# Mutating a minibinder against a bacterial Xre family DNA binding protein

Target sequence: MDKAKRKRLEARGWRIGMASEFLGLNPEEAALVEMKVRLSQALRARREARGLSQVALAKRLRSSQSRVAKMEAADQTVSIDLLLRGLVMLGATPRDIGKVLGRNSGVAA

Starting minibinder, 68 residues: SLNEAELTFYWNPDDTQIDIVKPGGLPFSDEDVRAVANLIYAAHRPPREPLAKEEDEYGPFLRARVVR

Backbone model:
Amino acid sequence: MDKAKRKRLEARGWRIGMASEFLGLNPEEAALVEMKVRLSQALRARREARGLSQVALAKRLRSSQSRVAKMEAADQTVSIDLLLRGLVMLGATPRDIGKVLGRNSGVAA
Amino acid sequence: SLNEAELTFYWNPDDTQIDIVKPGGLPFSDEDVRAVANLIYAAHRPPREPLAKEEDEYGPFLRARVVR
């Protein structure tokens, strides 16, 4: 962390903090958002690895391209359950999902 | 790879711009950019423009322009 940048920006009225502070999330909500983002990334990575378009994945899920785009963007209207269904449809095991959720970085499953 | 809990967010006074830095001033990969975009989007703050990789005298950062 660069303390000089922080001091300069705070002097100019900028606010500094972690994602949860600027998004207005309590620790529990922040954890759920982080997990949702990781699952969304993993879904996109698996779809791309299989050469599938969003339309093609939507067909497999009996859904729409718009819904798949929202899934991959971690849209608030998309549940974690729906993301898990997509991952399983693309061959993710419980172990694969556990690795995605438990890693220290945003590497896709 | 990106640990979202370790990111520092700088929010301008107008609430229209967020600058994001990684610990230790590490650069952002394309995958990191996607993860940060997804994080902001999941919190109902979709950026008005694609996230921009920037660099200043303090190092690399991402810039998001958002609607408040």

The site has two main parts. In one, the binder's first strand pairs with the target strand R15 to G17, laying binder F9, Y10 and W11 against a largely hydrophobic surface that includes target W14, I16, A19 and F22. In the other, the binder's helix lies against target L23, V37 and the stretch from E72 to Q76. To one side, a binder loop meets target K5 and R8.

Every structure and outcome here is computed, and none has been measured. Each variant is compared with the baseline, the best design so far, which at first is the starting design.

## Variant 1: L2->N and N12->W

Both mutations fall in binder loops. L2 has no lasting contact with the target, while N12 rests against target W14.

Predicted affinity decreases, and both are dropped. The variant cannot be placed reliably on the target, so there are no new contacts to interpret. Tryptophan may be too bulky beside target W14, but its effect cannot be separated from that of L2->N.

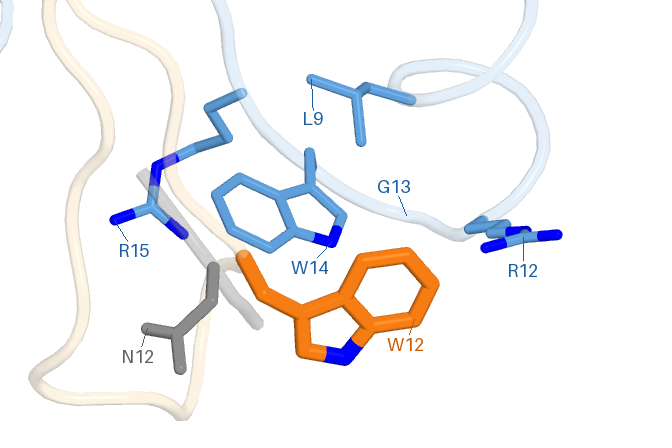
N12->W laid onto the starting pose near target G13, W14 and R15, with the old side chain gray, the new one orange and target residues blue. Only one of the repeated predictions is pictured each time, with dashes for its possible hydrogen bonds; a bond that most other predictions lack is treated as absent in the text.

## Variant 2: N38->R and Y58->E

On the binder helix, N38 touches target V37 and A73 and hydrogen bonds to the backbone of target E72. Binder loop residue Y58 lies against target A4 and K5 and hydrogen bonds to target R8.

Predicted affinity holds about level, and the baseline stays. R38 keeps the hydrogen bond and also reaches target S40, Q41 and A74, while binder E58 and D56 form salt bridges with target R8. However, R38 brings a positive charge near target R44, which may offset these additions.

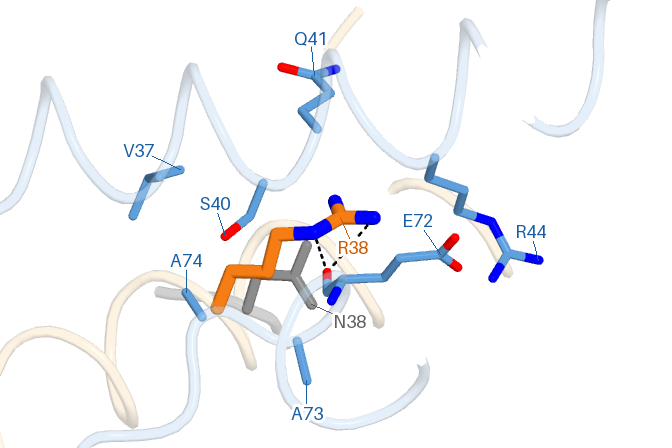
N38->R with target V37, Q41, R44 and E72.

## Variant 3: Y41->A

Binder Y41, in the helix, packs against target A73 and D75 and hydrogen bonds to the latter.

Removing the ring makes little difference to predicted affinity, and the mutation is not kept. A41 only grazes target A73 and Q76. The tyrosine side chain therefore seems to contribute little overall, despite its contacts.

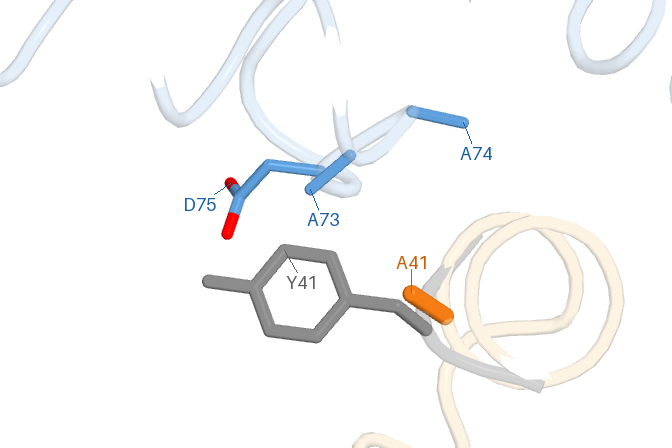
Y41->A beside target A73, A74 and D75.

## Variant 4: W11->H

In the binder's first strand, W11 pairs backbone to backbone with target R15 and packs against target R15 and F22.

The result is a predicted loss, so W11 stays. No dependable binding pose emerges. Histidine offers the same backbone groups but a smaller, more polar ring, which suggests that strand pairing here needs support from side-chain packing.

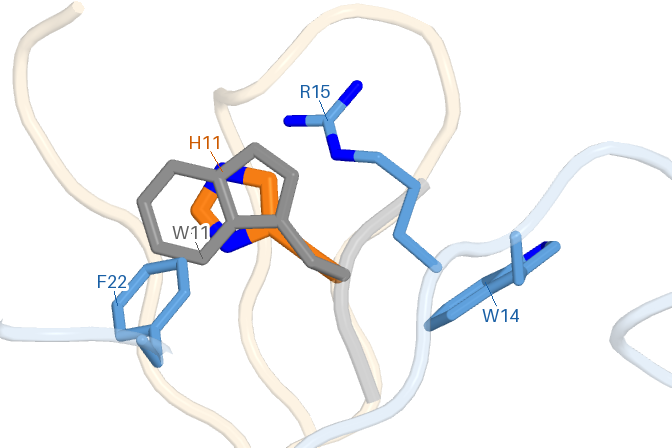
W11->H with target W14, R15 and F22.

## Variant 5: R34->Q and R45->Y

Binder helix residue R34 lies against target R44, although both are positive. Binder R45, in a loop, lightly brushes target F22 and L23.

Together the mutations lower predicted affinity, and neither is retained. The variant's position on the target is uncertain, leaving the cause unclear. Any benefit from removing the like-charge pair is evidently too small to carry this combination.

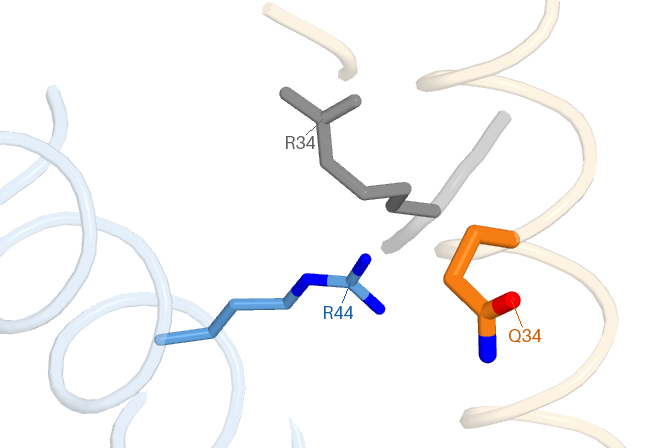
R34->Q next to target R44.

## Variant 6: Q17->W and L39->F

Q17, on the binder's second strand, has marginal contact with target W14. Binder helix residue L39 sits just within reach of target A19, L23, V33 and V37.

A predicted loss follows, with no reliable model of the complex, and the baseline is unchanged. Both replacements are larger and might crowd the interface or the binder's own fold, but either could be responsible.

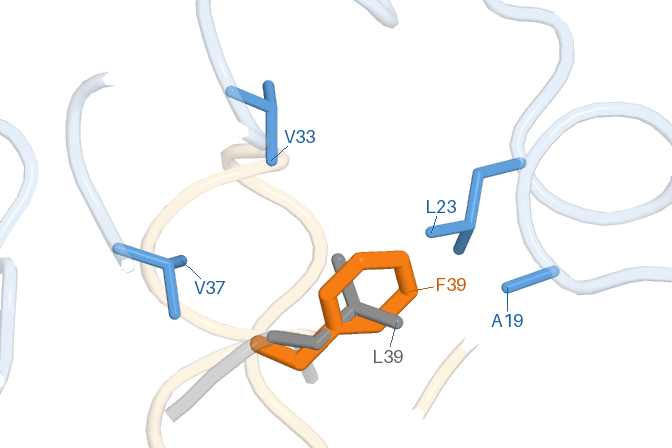
L39->F among target A19, L23, V33 and V37.

## Variant 7: N12->K, N38->Q and H44->G

Binder loop residue N12 rests on target W14, and helix residue N38 meets target V37, E72 and A73. Binder H44, just past the helix, packs against and hydrogen bonds to target Q76.

Predicted affinity increases greatly, and all three mutations enter the baseline. K12 still lies on target W14. Q38 keeps the asparagine's contacts, adds target A74 and hydrogen bonds to target Q41. G44 scarcely meets target Q76, whose backbone now bonds to that of binder Y41. Elsewhere, binder V66 reaches target F22, and binder P13 shifts from target G13 and W14 to R15.

Glutamine's extra length plausibly lets it link two parts of the target, while glycine may let the end of the helix settle. No one mutation can be given the credit.

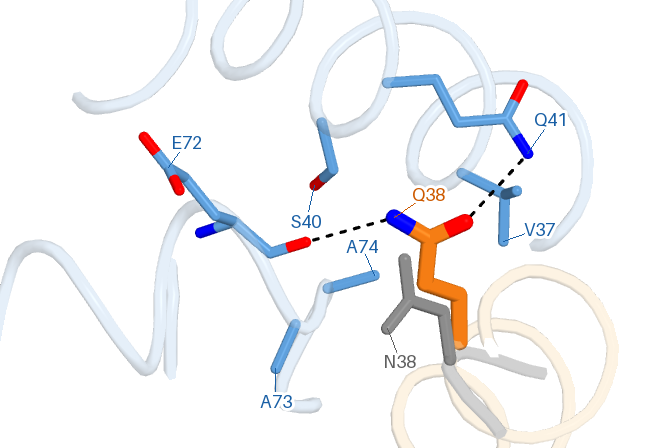
N38->Q with target V37, Q41, E72, A73 and A74.

## Variant 8: R45->Y

In the current baseline, binder loop residue R45 packs against target F22 and L23.

There is no appreciable predicted gain or loss, and R45 remains. Y45 holds on to target L23 only, while binder R68 picks up target F22, perhaps compensating. This hints that R34->Q was the costly mutation in variant 5, though the baseline has since changed.

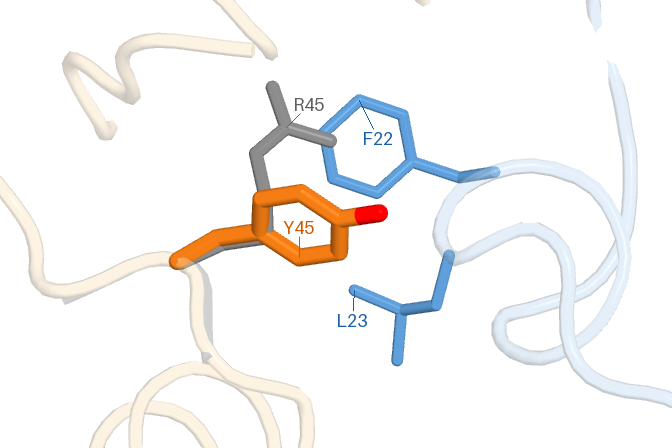
R45->Y beside target F22 and L23.

## Variant 9: P13->Y

Binder P13, in the loop after the first strand, leans on target R15.

Predicted affinity is essentially unchanged, so proline stays. Y13 finds no persistent partner on the target, suggesting that the proline's contact is dispensable.

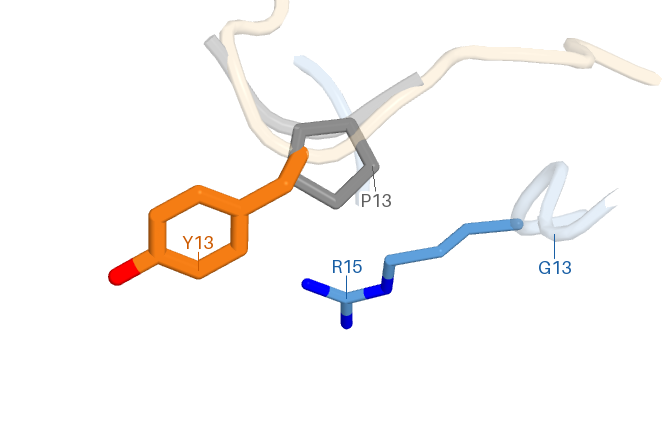
P13->Y near target G13 and R15.

## Variant 10: E4->S and L7->T

Both residues lie in the binder's opening loop. E4 skims target V37, and L7 skims target G17 and M18.

This pair brings a predicted loss and is set aside. S4 faintly touches target A19, and T7 keeps the leucine's slight contacts. Further away, binder V66 loses target F22, and binder P13 returns to target G13 and W14. The local contacts do not explain the loss, which may be indirect.

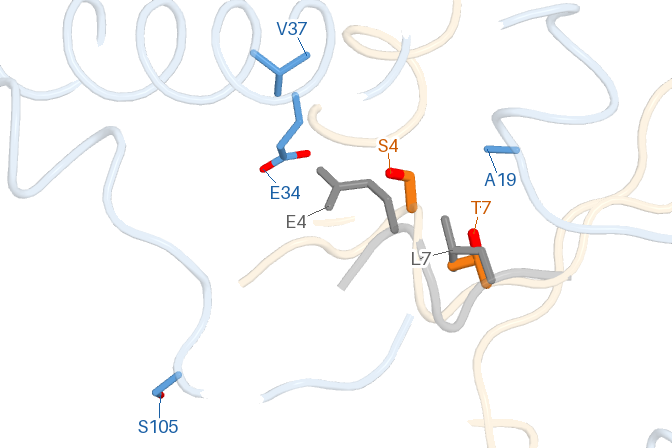
E4->S and L7->T with target A19, E34, V37 and S105.

## Variant 11: G44->R

Binder G44, in the loop leaving the helix, makes only glancing contact with target Q76.

With arginine here, predicted affinity decreases, and glycine is retained. The new side chain packs against target L23, and binder D15 forms a salt bridge with target R15. However, binder Y41 loses its packing on target D75, as does binder V66 on target F22. A small, flexible residue may be more useful here because it lets other residues fit.

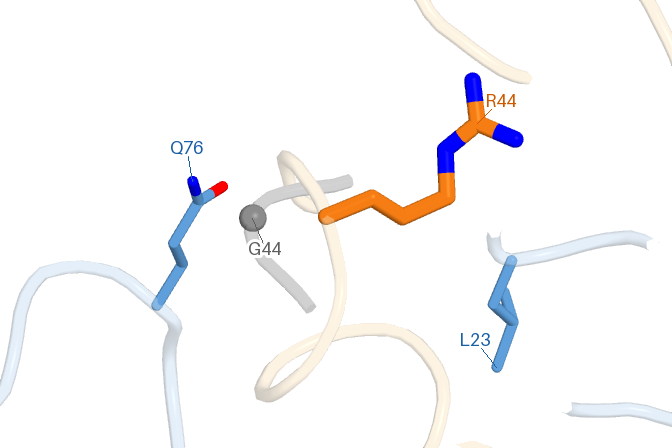
G44->R with target L23 and Q76.

## Variant 12: K12->N and Q38->L

Binder loop residue K12 lies on target W14. Binder helix residue Q38 packs against target V37, A73 and A74 and hydrogen bonds to target Q41 and the E72 backbone.

The predicted loss is large, and the baseline stands. N12 still touches target W14, and L38 packs against target V37, Q41 and A73, but leucine's side chain cannot hydrogen bond. The backbone bond between binder Y41 and target Q76 also disappears. Losing these polar links is a likely cause, although K12->N may contribute.

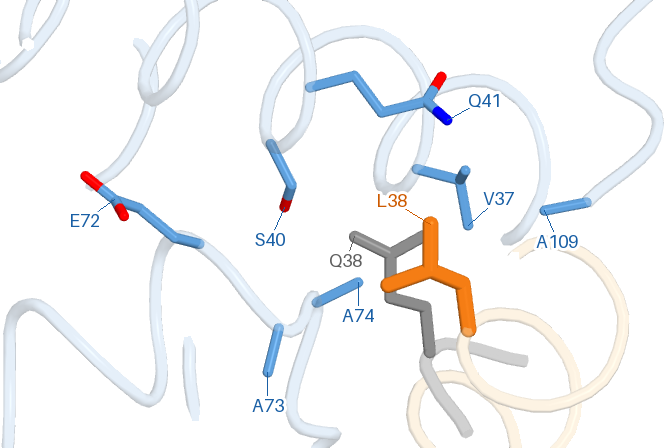
Q38->L with target V37, Q41, E72 and A73.

## Variant 13: D19->E

On the binder's second strand, D19 now only just reaches target W14.

The mutation gives a predicted gain and joins the baseline. E19 packs against target W14 and forms a salt bridge with target K5. Since the charge is the same, the benefit probably comes from reach: an extra methylene group carries the carboxylate to the lysine and offers more surface to the ring.

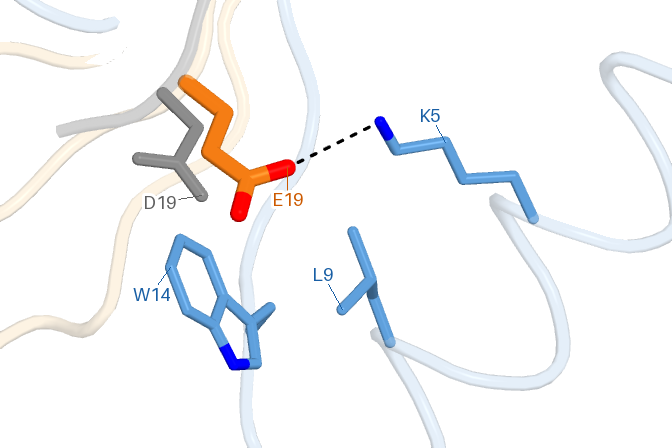
D19->E with target K5, L9 and W14.

## Variant 14: F9->L and Q38->L

Binder F9, in the first strand, pairs with the backbone of target G17 and packs against target A19 and F22. On the helix, binder Q38 hydrogen bonds to target Q41 and E72 while touching target V37, A73 and A74.

Predicted affinity falls sharply, and both mutations are discarded. L9 keeps the phenylalanine's partners. L38 still packs but lacks the hydrogen bonds, and binder Y41 again loses its links to target D75 and Q76. The resemblance to variant 12 points toward Q38->L, though neither variant tests it alone.

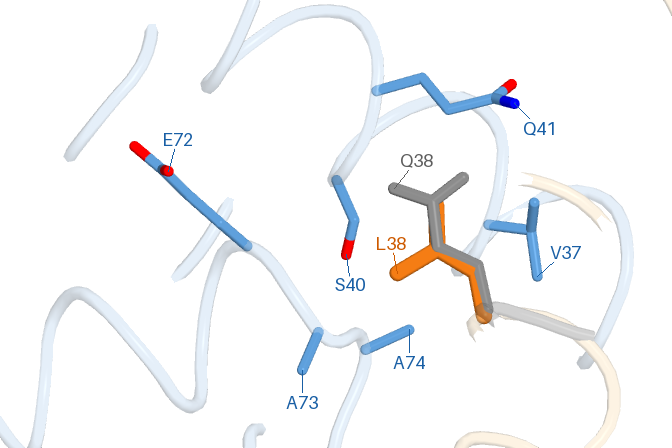
Q38->L among target V37, Q41, E72, A73 and A74.

## Variant 15: I40->L and Y41->A

These residues are neighbors in the binder helix. I40 has no consistent target contact, whereas Y41 packs against target A73 and D75 and bonds backbone to backbone with target Q76.

A large predicted gain makes this the new baseline. L40 lightly touches target F22 and L23, A41 preserves the backbone bond without the ring, and binder Y10 gains contact with target R6.

These modest changes hardly explain the size of the gain. Leucine and alanine both favor helices more than the residues they replace, so they may steady this segment. Y41->A alone was neutral in variant 3, but on a different baseline, so the credit remains with the pair.

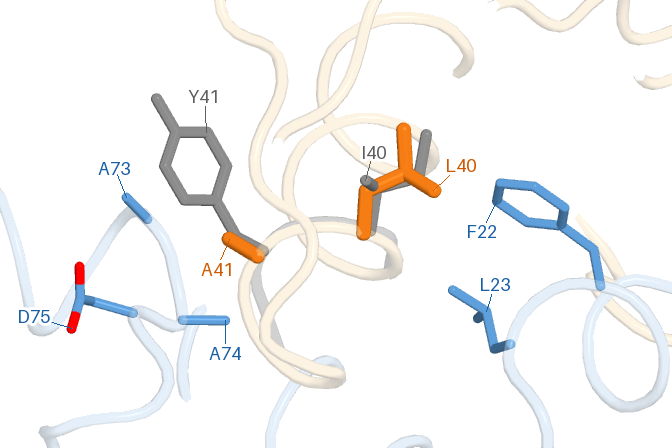
I40->L and Y41->A with target F22, L23, A73 and D75.

## Variant 16: D15->I

Binder D15, in the loop between the strands, lies at the fringe of target F22.

Predicted affinity stays much the same, and the mutation is not adopted. I15 remains just as peripheral, though binder R45 gains packing on target F22. The position probably buries too little surface to reward a hydrophobic side chain.

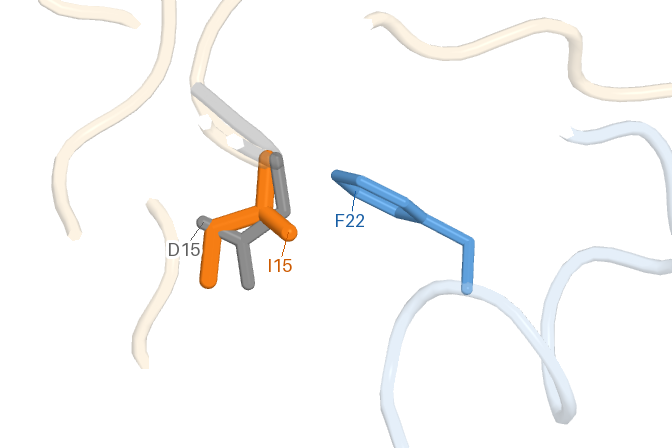
D15->I near target F22.

## The resulting design

The best design is variant 15, which carries N12->K, D19->E, N38->Q, I40->L, Y41->A and H44->G. It shows a large predicted gain over the start, and its interface is modelled with confidence.

Final sequence: SLNEAELTFYWKPDDTQIEIVKPGGLPFSDEDVRAVAQLLAAAGRPPREPLAKEEDEYGPFLRARVVR

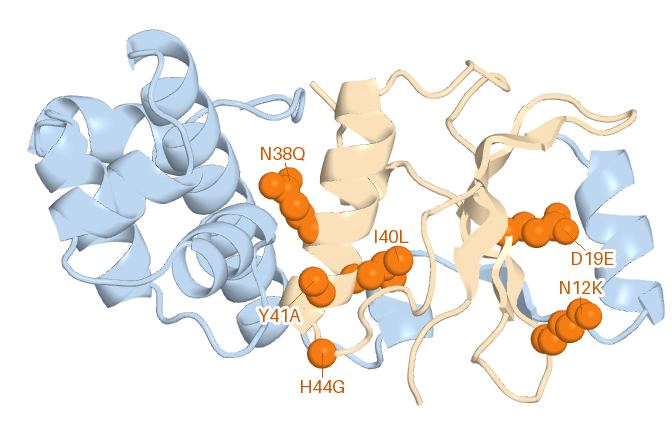
The whole final complex, with the target pale blue, the binder pale orange and side chains that differ from the start as orange spheres.

## What this target wants from a binder

The predictions favor a binder strand paired with target R15 to G17, with aromatic residues at binder positions 9 to 11 covering the surface around target W14 and F22. The evidence is clearest for W11, where histidine gives a predicted loss. Nearby, binder position 19 favors glutamate, long enough to reach target K5 while lying on target W14.

Along the binder helix, the predictions favor glutamine at 38, which hydrogen bonds to target Q41 and the E72 backbone. Binder A41 and A42 bond through their backbones to target Q76 and A74, respectively, so large side chains seem unnecessary there. The support comes from combinations: Q38 with K12 and G44, and A41 with L40.

The predictions argue against arginine at binder position 44 and, less directly, against leucine at 38 and added bulk at 12, 17 or 39, each tested only alongside another mutation. More hydrophobic residues at binder loop positions 13, 15 and 45 bring no predicted gain. Overall, the modelled interface favors aromatic packing on the strand, close backbone contact at the end of the helix, and polar side chains long enough to meet their partners.